The starting design was a 63-residue minibinder that laid two helices against a response regulator from Geminicoccus, or possibly one domain of that protein. All structures here were computed, and every reported effect on binding rests on calculation rather than experiment.

Target sequence: MTLGSAELVILLVEDDPIILLDTSMTLHRLGAGRVDAALTLAEAEAFVNRQRPTVAVMDIELRDGTSFPLADRLQREGTACVFTTGHGAELPIPPDLKDLPIIAKPYDPEQLLLVLKPYLDRKAS

Starting binder sequence: SNESDDTRLAITIEALDEIDEILEELENAPDADSPEGRERIEHYRRLKEEFEAFKAYLEALRQ

Folding the sequences together gives this model.
Amino acid sequence: MTLGSAELVILLVEDDPIILLDTSMTLHRLGAGRVDAALTLAEAEAFVNRQRPTVAVMDIELRDGTSFPLADRLQREGTACVFTTGHGAELPIPPDLKDLPIIAKPYDPEQLLLVLKPYLDRKAS
Amino acid sequence: SNESDDTRLAITIEALDEIDEILEELENAPDADSPEGRERIEHYRRLKEEFEAFKAYLEALRQ
């Protein structure tokens, strides 16, 4: 299974640089047109300010806070959002965000592709 | 853009630093010479080689 299009803009927000880089490189190999990779919420916000992503995949907890405010902003702007989470206790998810997909870490690229595939298919319609 | 490549380079450098720390820890662990320990070490060594090649590619783009 491959990602379909140069028009897909993926924002990845992940504070583990190994995971962030490995996932970004894998998505490029699978055909993603653009991957904006951010280690922090501040970096992610800078990317979003310059260009709205098609989809955002975000750790719930990052070194500079939670991704909840960014996810709320992105939803209002029409971006599809997916959370990732590590092992351990789950933070209370705000009611407005509780229905967003959550992927547990560690995940592999095929798992991420399955979550992203509906957005690729919408582009084709 | 040049900003995106600068950001990727910074992330790559940070990832390589973390891999070095992980490798040091794994290589000094009591189970380093077990089959599982050797597999984890080899995994991170292959990943390090891949990230070093990507770093060199990004550095060449910044000419």

The binder covered a largely nonpolar patch formed mainly by the target's helical residues Pro17, Ile18, Leu20, Leu21 and Met25, with strand residue Ala37 alongside. From the binder's first helix, Thr7 rested on target Phe47, Ile11 on target Leu20, Ala37 and Leu39, and Ala15 on target Pro17 and Ile18. From its second helix, Phe51 and Phe54 shared target Leu21 and Met25. Binder Glu3 and Glu50 formed salt bridges with target Arg50 and Arg29, respectively, while binder Glu18 and Glu50 lay near like charges, target Asp16 and Asp22.

Each variant was compared with the baseline, the best design up to that point.

## Variant 1: T7H/E18R/L61A

T7H/E18R/L61A greatly improved predicted binding to the target. Binder His7 kept threonine's contact with target Phe47 and added a hydrogen bond to the backbone of target Ala37. Binder Arg18 still lay against target Ile18, though no longer Pro17, and removed a negative charge near target Asp16. Binder position 61 had no lasting contact with either side chain, and the Glu3 salt bridge disappeared. The new hydrogen bond and the relief of repulsion may both have helped. All three swaps entered the baseline.

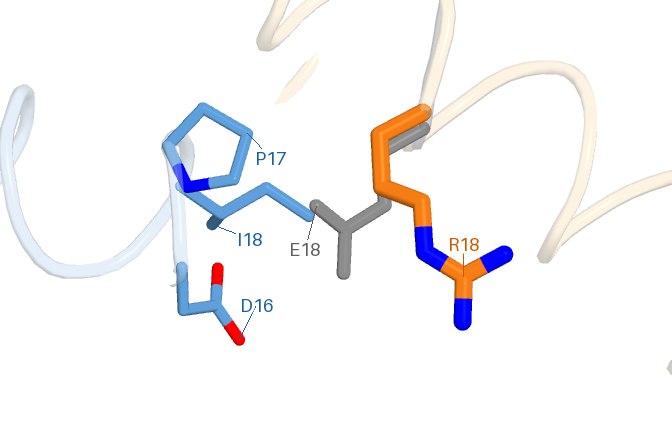
E18R beside target Asp16, Pro17 and Ile18, with the old side chain in gray, the new one in orange and target residues in blue. Here and below, any dashes link polar atoms that lie close in one sampled model; the description keeps to bonds found in a majority of the models.

## Variant 2: H7T

H7T seemed to diminish predicted affinity. Back at binder position 7, threonine only grazed target Ala37, giving up both the backbone hydrogen bond and the contact with target Phe47. This reversal isolated a contribution from histidine, whose ring probably supplied both the reach and the polar group that the site needed. His7 stayed.

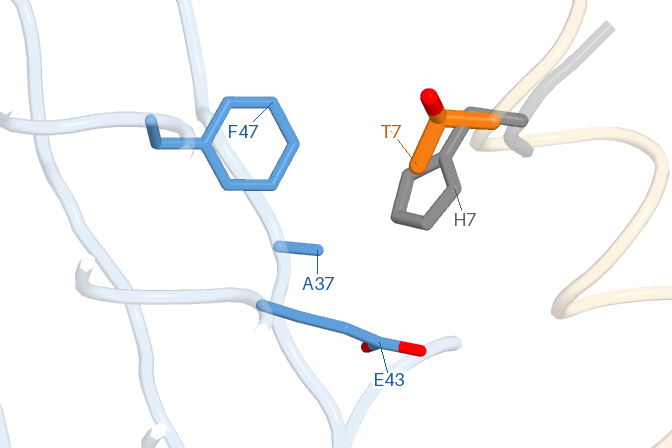
H7T with target Ala37, Glu43 and Phe47.

## Variant 3: T12A/A15L/F51L

For this binder, T12A/A15L/F51L severely hindered predicted binding. No reliable pose emerged, so the new contacts were unknown. In the baseline, binder Thr12 touched target Leu21, Ala15 sat against target Pro17 and Ile18, and Phe51 spanned target Ile18, Leu21, Asp22 and Met25. Crowding at position 15 and lost packing at the other two were all plausible, but could not be separated. The baseline stood.

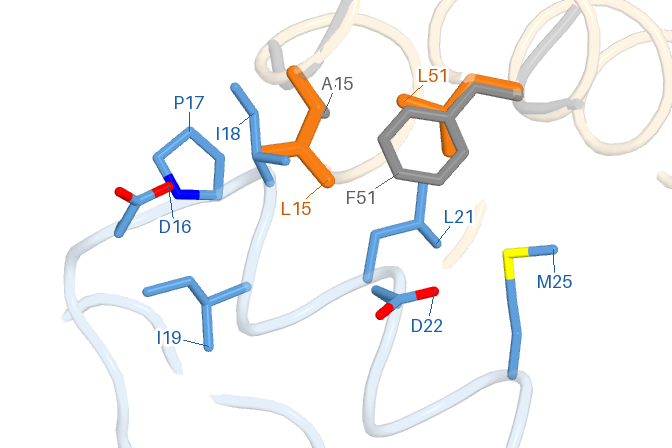
A15L and F51L, laid onto the earlier design's pose, with target Pro17, Ile18, Leu21, Asp22 and Met25.

## Variant 4: R18H/Y44L/F51M

R18H/Y44L/F51M sharply weakened predicted binding, and the binder could not be placed with confidence. Binder Arg18 had rested on target Ile18, which binder Tyr44 only brushed. Exchanging the broad ring of binder Phe51 for a flexible methionine put the most packing at risk, although the accompanying swaps may have shared the blame. None was kept.

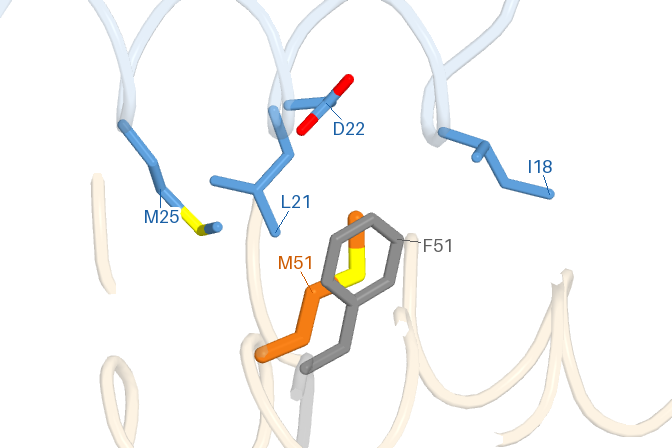
F51M with target Ile18, Leu21, Asp22 and Met25.

## Variant 5: F51Q

F51Q greatly impaired predicted binding to the target. This single swap was enough to leave the complex without a dependable pose. Binder Phe51 had covered the nonpolar side chains of target Ile18, Leu21 and Met25, and a polar amide was presumably a poor substitute on that surface. Phenylalanine was retained.

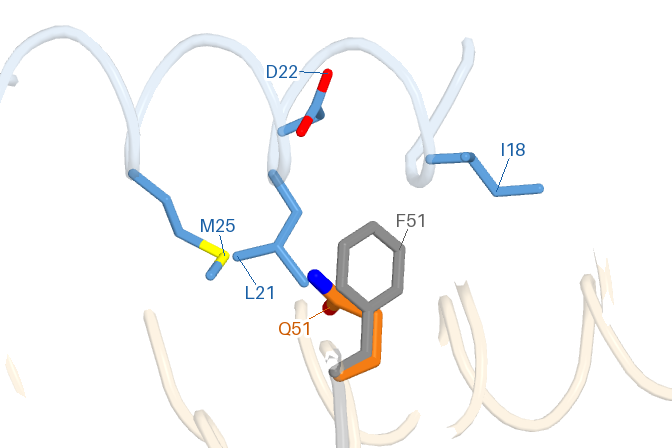
F51Q, laid onto the earlier design's pose, with target Ile18, Leu21, Asp22 and Met25.

## Variant 6: A15V

A15V appeared to cut predicted affinity steeply, again with no trustworthy pose. The methyl group of binder Ala15 had fitted against target Pro17 and Ile18. Valine is more hydrophobic, but it branches close to the backbone and is less suited to a helix. The result suggested that the helix approached the target too closely here to admit extra bulk. Alanine stayed.

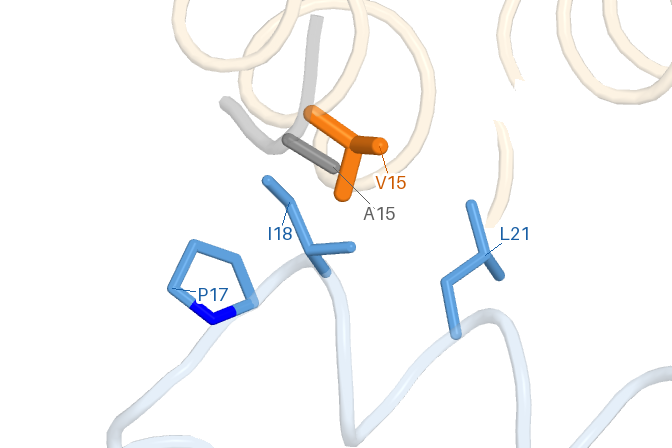
A15V with target Pro17, Ile18 and Leu21.

## Variant 7: R8N/E50A/F51L

R8N/E50A/F51L was a major hindrance to predicted binding and yielded no credible pose. Binder Arg8 had only skimmed target Val35, while binder Glu50 lay on target Met25 and near Asp22. Any benefit from removing that like-charge pairing was hidden, possibly by the simultaneous loss of the binder's Phe51 ring. The variant was discarded.

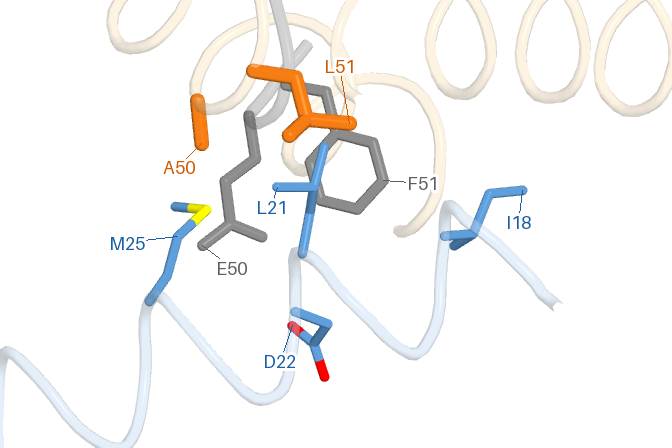
F51L and E50A with target Ile18, Leu21, Asp22 and Met25.

## Variant 8: S4A/A15K/F54L

S4A/A15K/F54L weakened modelled binding by a wide margin, leaving the pose unresolved. Binder Ser4 had made no persistent contact, whereas Phe54 had covered target Leu21 and Met25. Lysine brought length and charge to the snug site of binder Ala15. Given the valine result, that swap was a likely cause, though it was not tested alone. The baseline was unchanged.

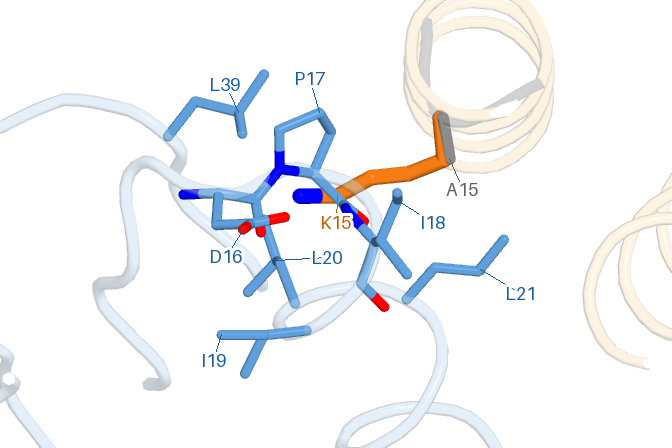
A15K, laid onto the earlier design's pose, with target Asp16, Pro17, Ile18 and their neighbors.

## Variant 9: I22L

I22L improved predicted binding to the target. Leucine at binder position 22 made only glancing contact with target Ile18, as isoleucine had, so its own contacts did not explain the gain. Elsewhere, binder Ala15 traded target Ile18 for Leu21, binder Arg18 reached target Pro17, binder Leu47 met target Asp22, and binder Glu50 left target Met25. The swap may have subtly reseated the helices. It joined the baseline.

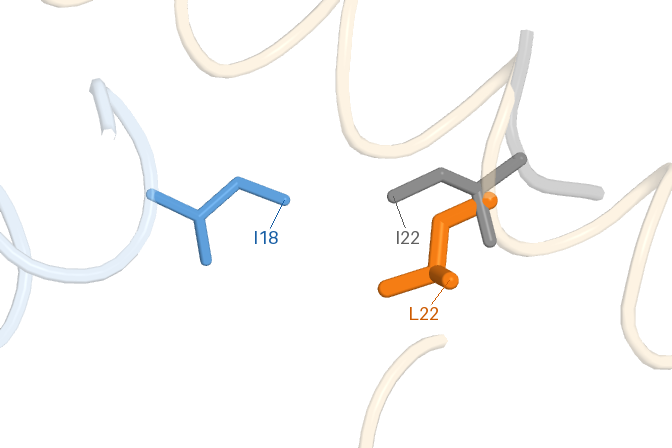
I22L beside target Ile18.

## Variant 10: F54Y

F54Y seemed to leave predicted affinity essentially intact. Binder Tyr54 lay on target Leu21 and Met25 just as phenylalanine had. The ring apparently did the work, and the added hydroxyl found no partner. The baseline kept Phe54.

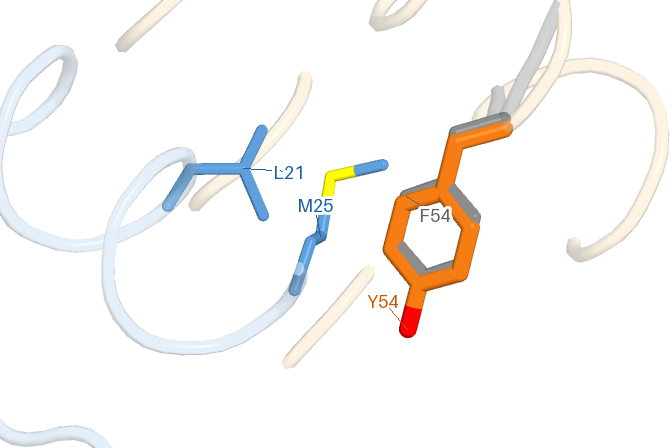
F54Y with target Leu21 and Met25.

## Variant 11: R8Y

For this binder, R8Y helped predicted binding. Binder Arg8 had no stable contact in the baseline, whereas tyrosine settled against target Leu21, Ser24 and Ala37 and hydrogen-bonded to the backbone of target Val35. A rigid ring with a polar tip probably suited a site where nonpolar surface adjoined an accessible strand backbone. Tyr8 was carried forward.

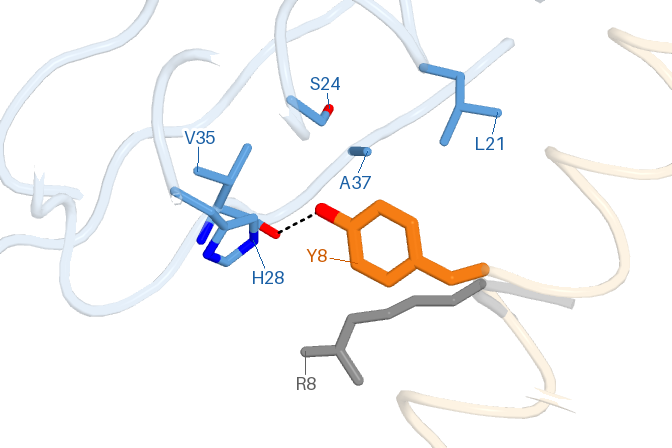
R8Y with target Leu21, Ser24, His28, Val35 and Ala37.

## Variant 12: Y8S/E50Y/F51M

Y8S/E50Y/F51M drastically weakened predicted binding, and no convincing pose remained. Serine was presumably too short to reproduce the packing and hydrogen bond of binder Tyr8, and the Phe51 ring was removed along with it. The effect of replacing the binder's acidic Glu50 near target Asp22 could not be read against those changes. The baseline held.

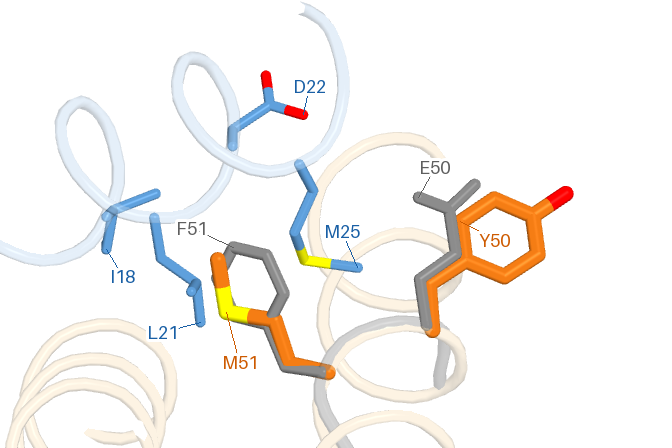
F51M and E50Y, laid onto the earlier design's pose, with target Ile18, Leu21, Asp22 and Met25.

## Variant 13: Y8K/Y44F/L47E

Y8K/Y44F/L47E strongly impaired predicted binding to the target. The binder shifted, and none of the new side chains held a steady contact. Binder Lys8 lost all of tyrosine's interactions, and Phe44 lost a faint touch on target Ile18. Binder Glu47 placed an acid where leucine had met target Asp22, so repulsion may have compounded the lost packing. These swaps were dropped.

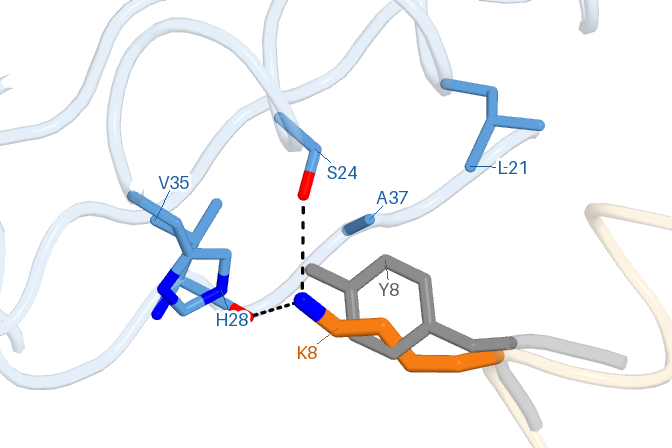
Y8K with target Leu21, Ser24, His28, Val35 and Ala37.

## Variant 14: H7M/T12E/Y44W

H7M/T12E/Y44W appeared to diminish predicted affinity greatly. Binder Met7 touched target Ala37 but lacked histidine's hydrogen bond and its contact with target Phe47. Binder Glu12 stayed on target Leu21, bringing charge to a nonpolar surface, while Trp44 leaned on target Ile18.

Elsewhere, binder Leu47 left target Asp22. The binder regained the Glu3 salt bridge and Ile11's contact with target Leu39, and Tyr8 added a hydrogen bond to target Ser24, but these gains did not compensate. Losing His7 probably contributed, as it had with threonine. The baseline remained.

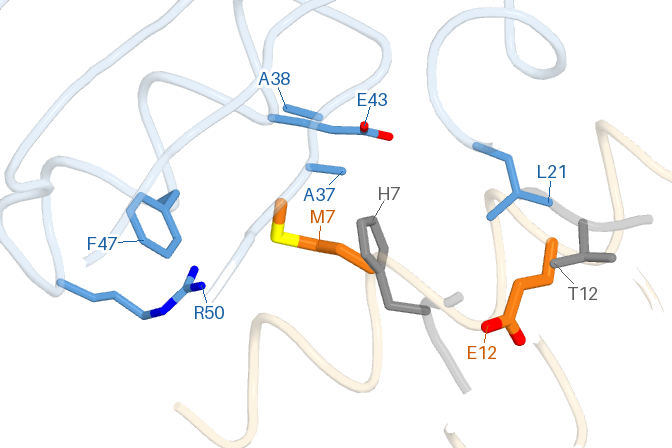
H7M and T12E with target Leu21, Ala37, Phe47 and nearby residues.

## Variant 15: Y44F/L47F/F54L

Y44F/L47F/F54L hindered predicted binding. Binder Phe44 still only brushed target Ile18, and the new phenylalanine at binder position 47 touched target Ile18 as well as Asp22. Binder Leu54 kept both target Leu21 and Met25, while binder Ala15 lost target Leu21. The smaller leucine may have covered its partners less fully, but the contacts gave no clear explanation. The variant was set aside.

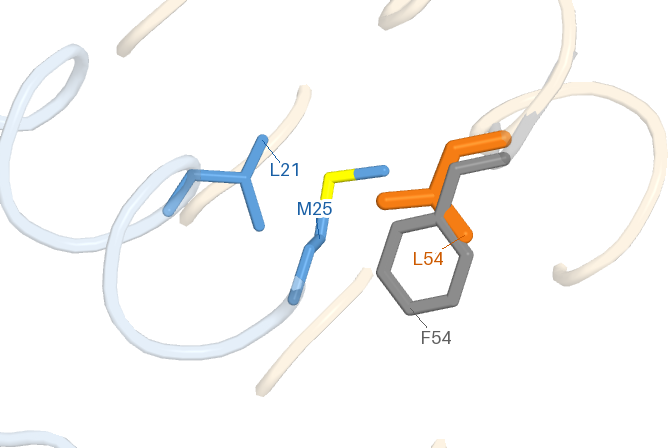
F54L with target Leu21 and Met25.

## Variant 16: I11Q

I11Q weakened predicted binding severely. Binder Ile11 had nestled among target Leu20, Leu21 and Ala37. Glutamine kept only Ala37, gaining a hydrogen bond to its backbone, and binder Tyr8 also lost its packing on target Leu21 and Ala37. The new bond apparently could not repay the disruption of this hydrophobic cluster. Isoleucine stayed.

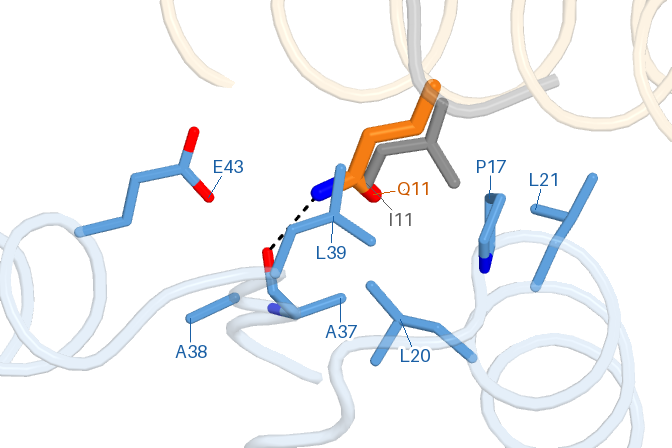
I11Q with target Leu20, Leu21, Ala37 and surrounding residues.

## Variant 17: F54Y

F54Y, now made on the baseline containing Tyr8, left predicted binding about the same. Either ring at binder position 54 rested on target Leu21 and Met25, again suggesting that the hydroxyl was tolerated but added little. Phe54 was retained.

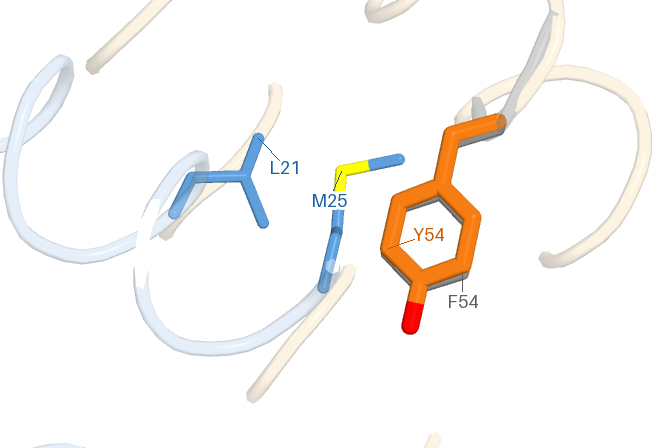
F54Y against target Leu21 and Met25.

## What the predictions favored

The best design was variant 11, which carried T7H/R8Y/E18R/I22L/L61A. It had a confidently modelled interface and far better predicted binding than the start.

Final binder sequence: SNESDDHYLAITIEALDRIDELLEELENAPDADSPEGRERIEHYRRLKEEFEAFKAYLEAARQ

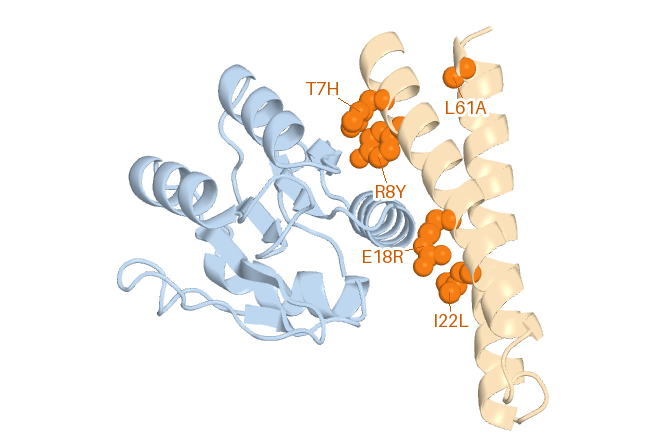
The whole final complex, with the target in pale blue, the binder in pale orange and the side chains that differ from the start as orange spheres.

The predictions favored a binder that covered the nonpolar surface around target Leu21 with closely fitted side chains. That meant a hydrophobic residue such as isoleucine at binder position 11, a small alanine at 15 and phenylalanine at 51. Every replacement tried at these positions came with a large predicted loss, although only I11Q, A15V and F51Q were tested alone. At binder position 54, phenylalanine and tyrosine served about equally.

Beside this core, the predictions favored rings that could both pack and hydrogen-bond to the target's strand backbone: binder His7 to target Ala37, and binder Tyr8 to target Val35. Leucine was preferred at binder position 22, perhaps indirectly. Binder Arg18 avoided repulsion from target Asp16, though its benefit was never isolated, and binder Glu50 remained an unresolved like charge near target Asp22.

The changes to avoid were extra bulk at binder position 15, polar side chains at 11 or 51, loss of the rings at 7 and 8, and, less certainly, further acid near target Asp22. In these models, an added hydrogen bond paid off when it came with good packing, and did not make up for packing that was lost.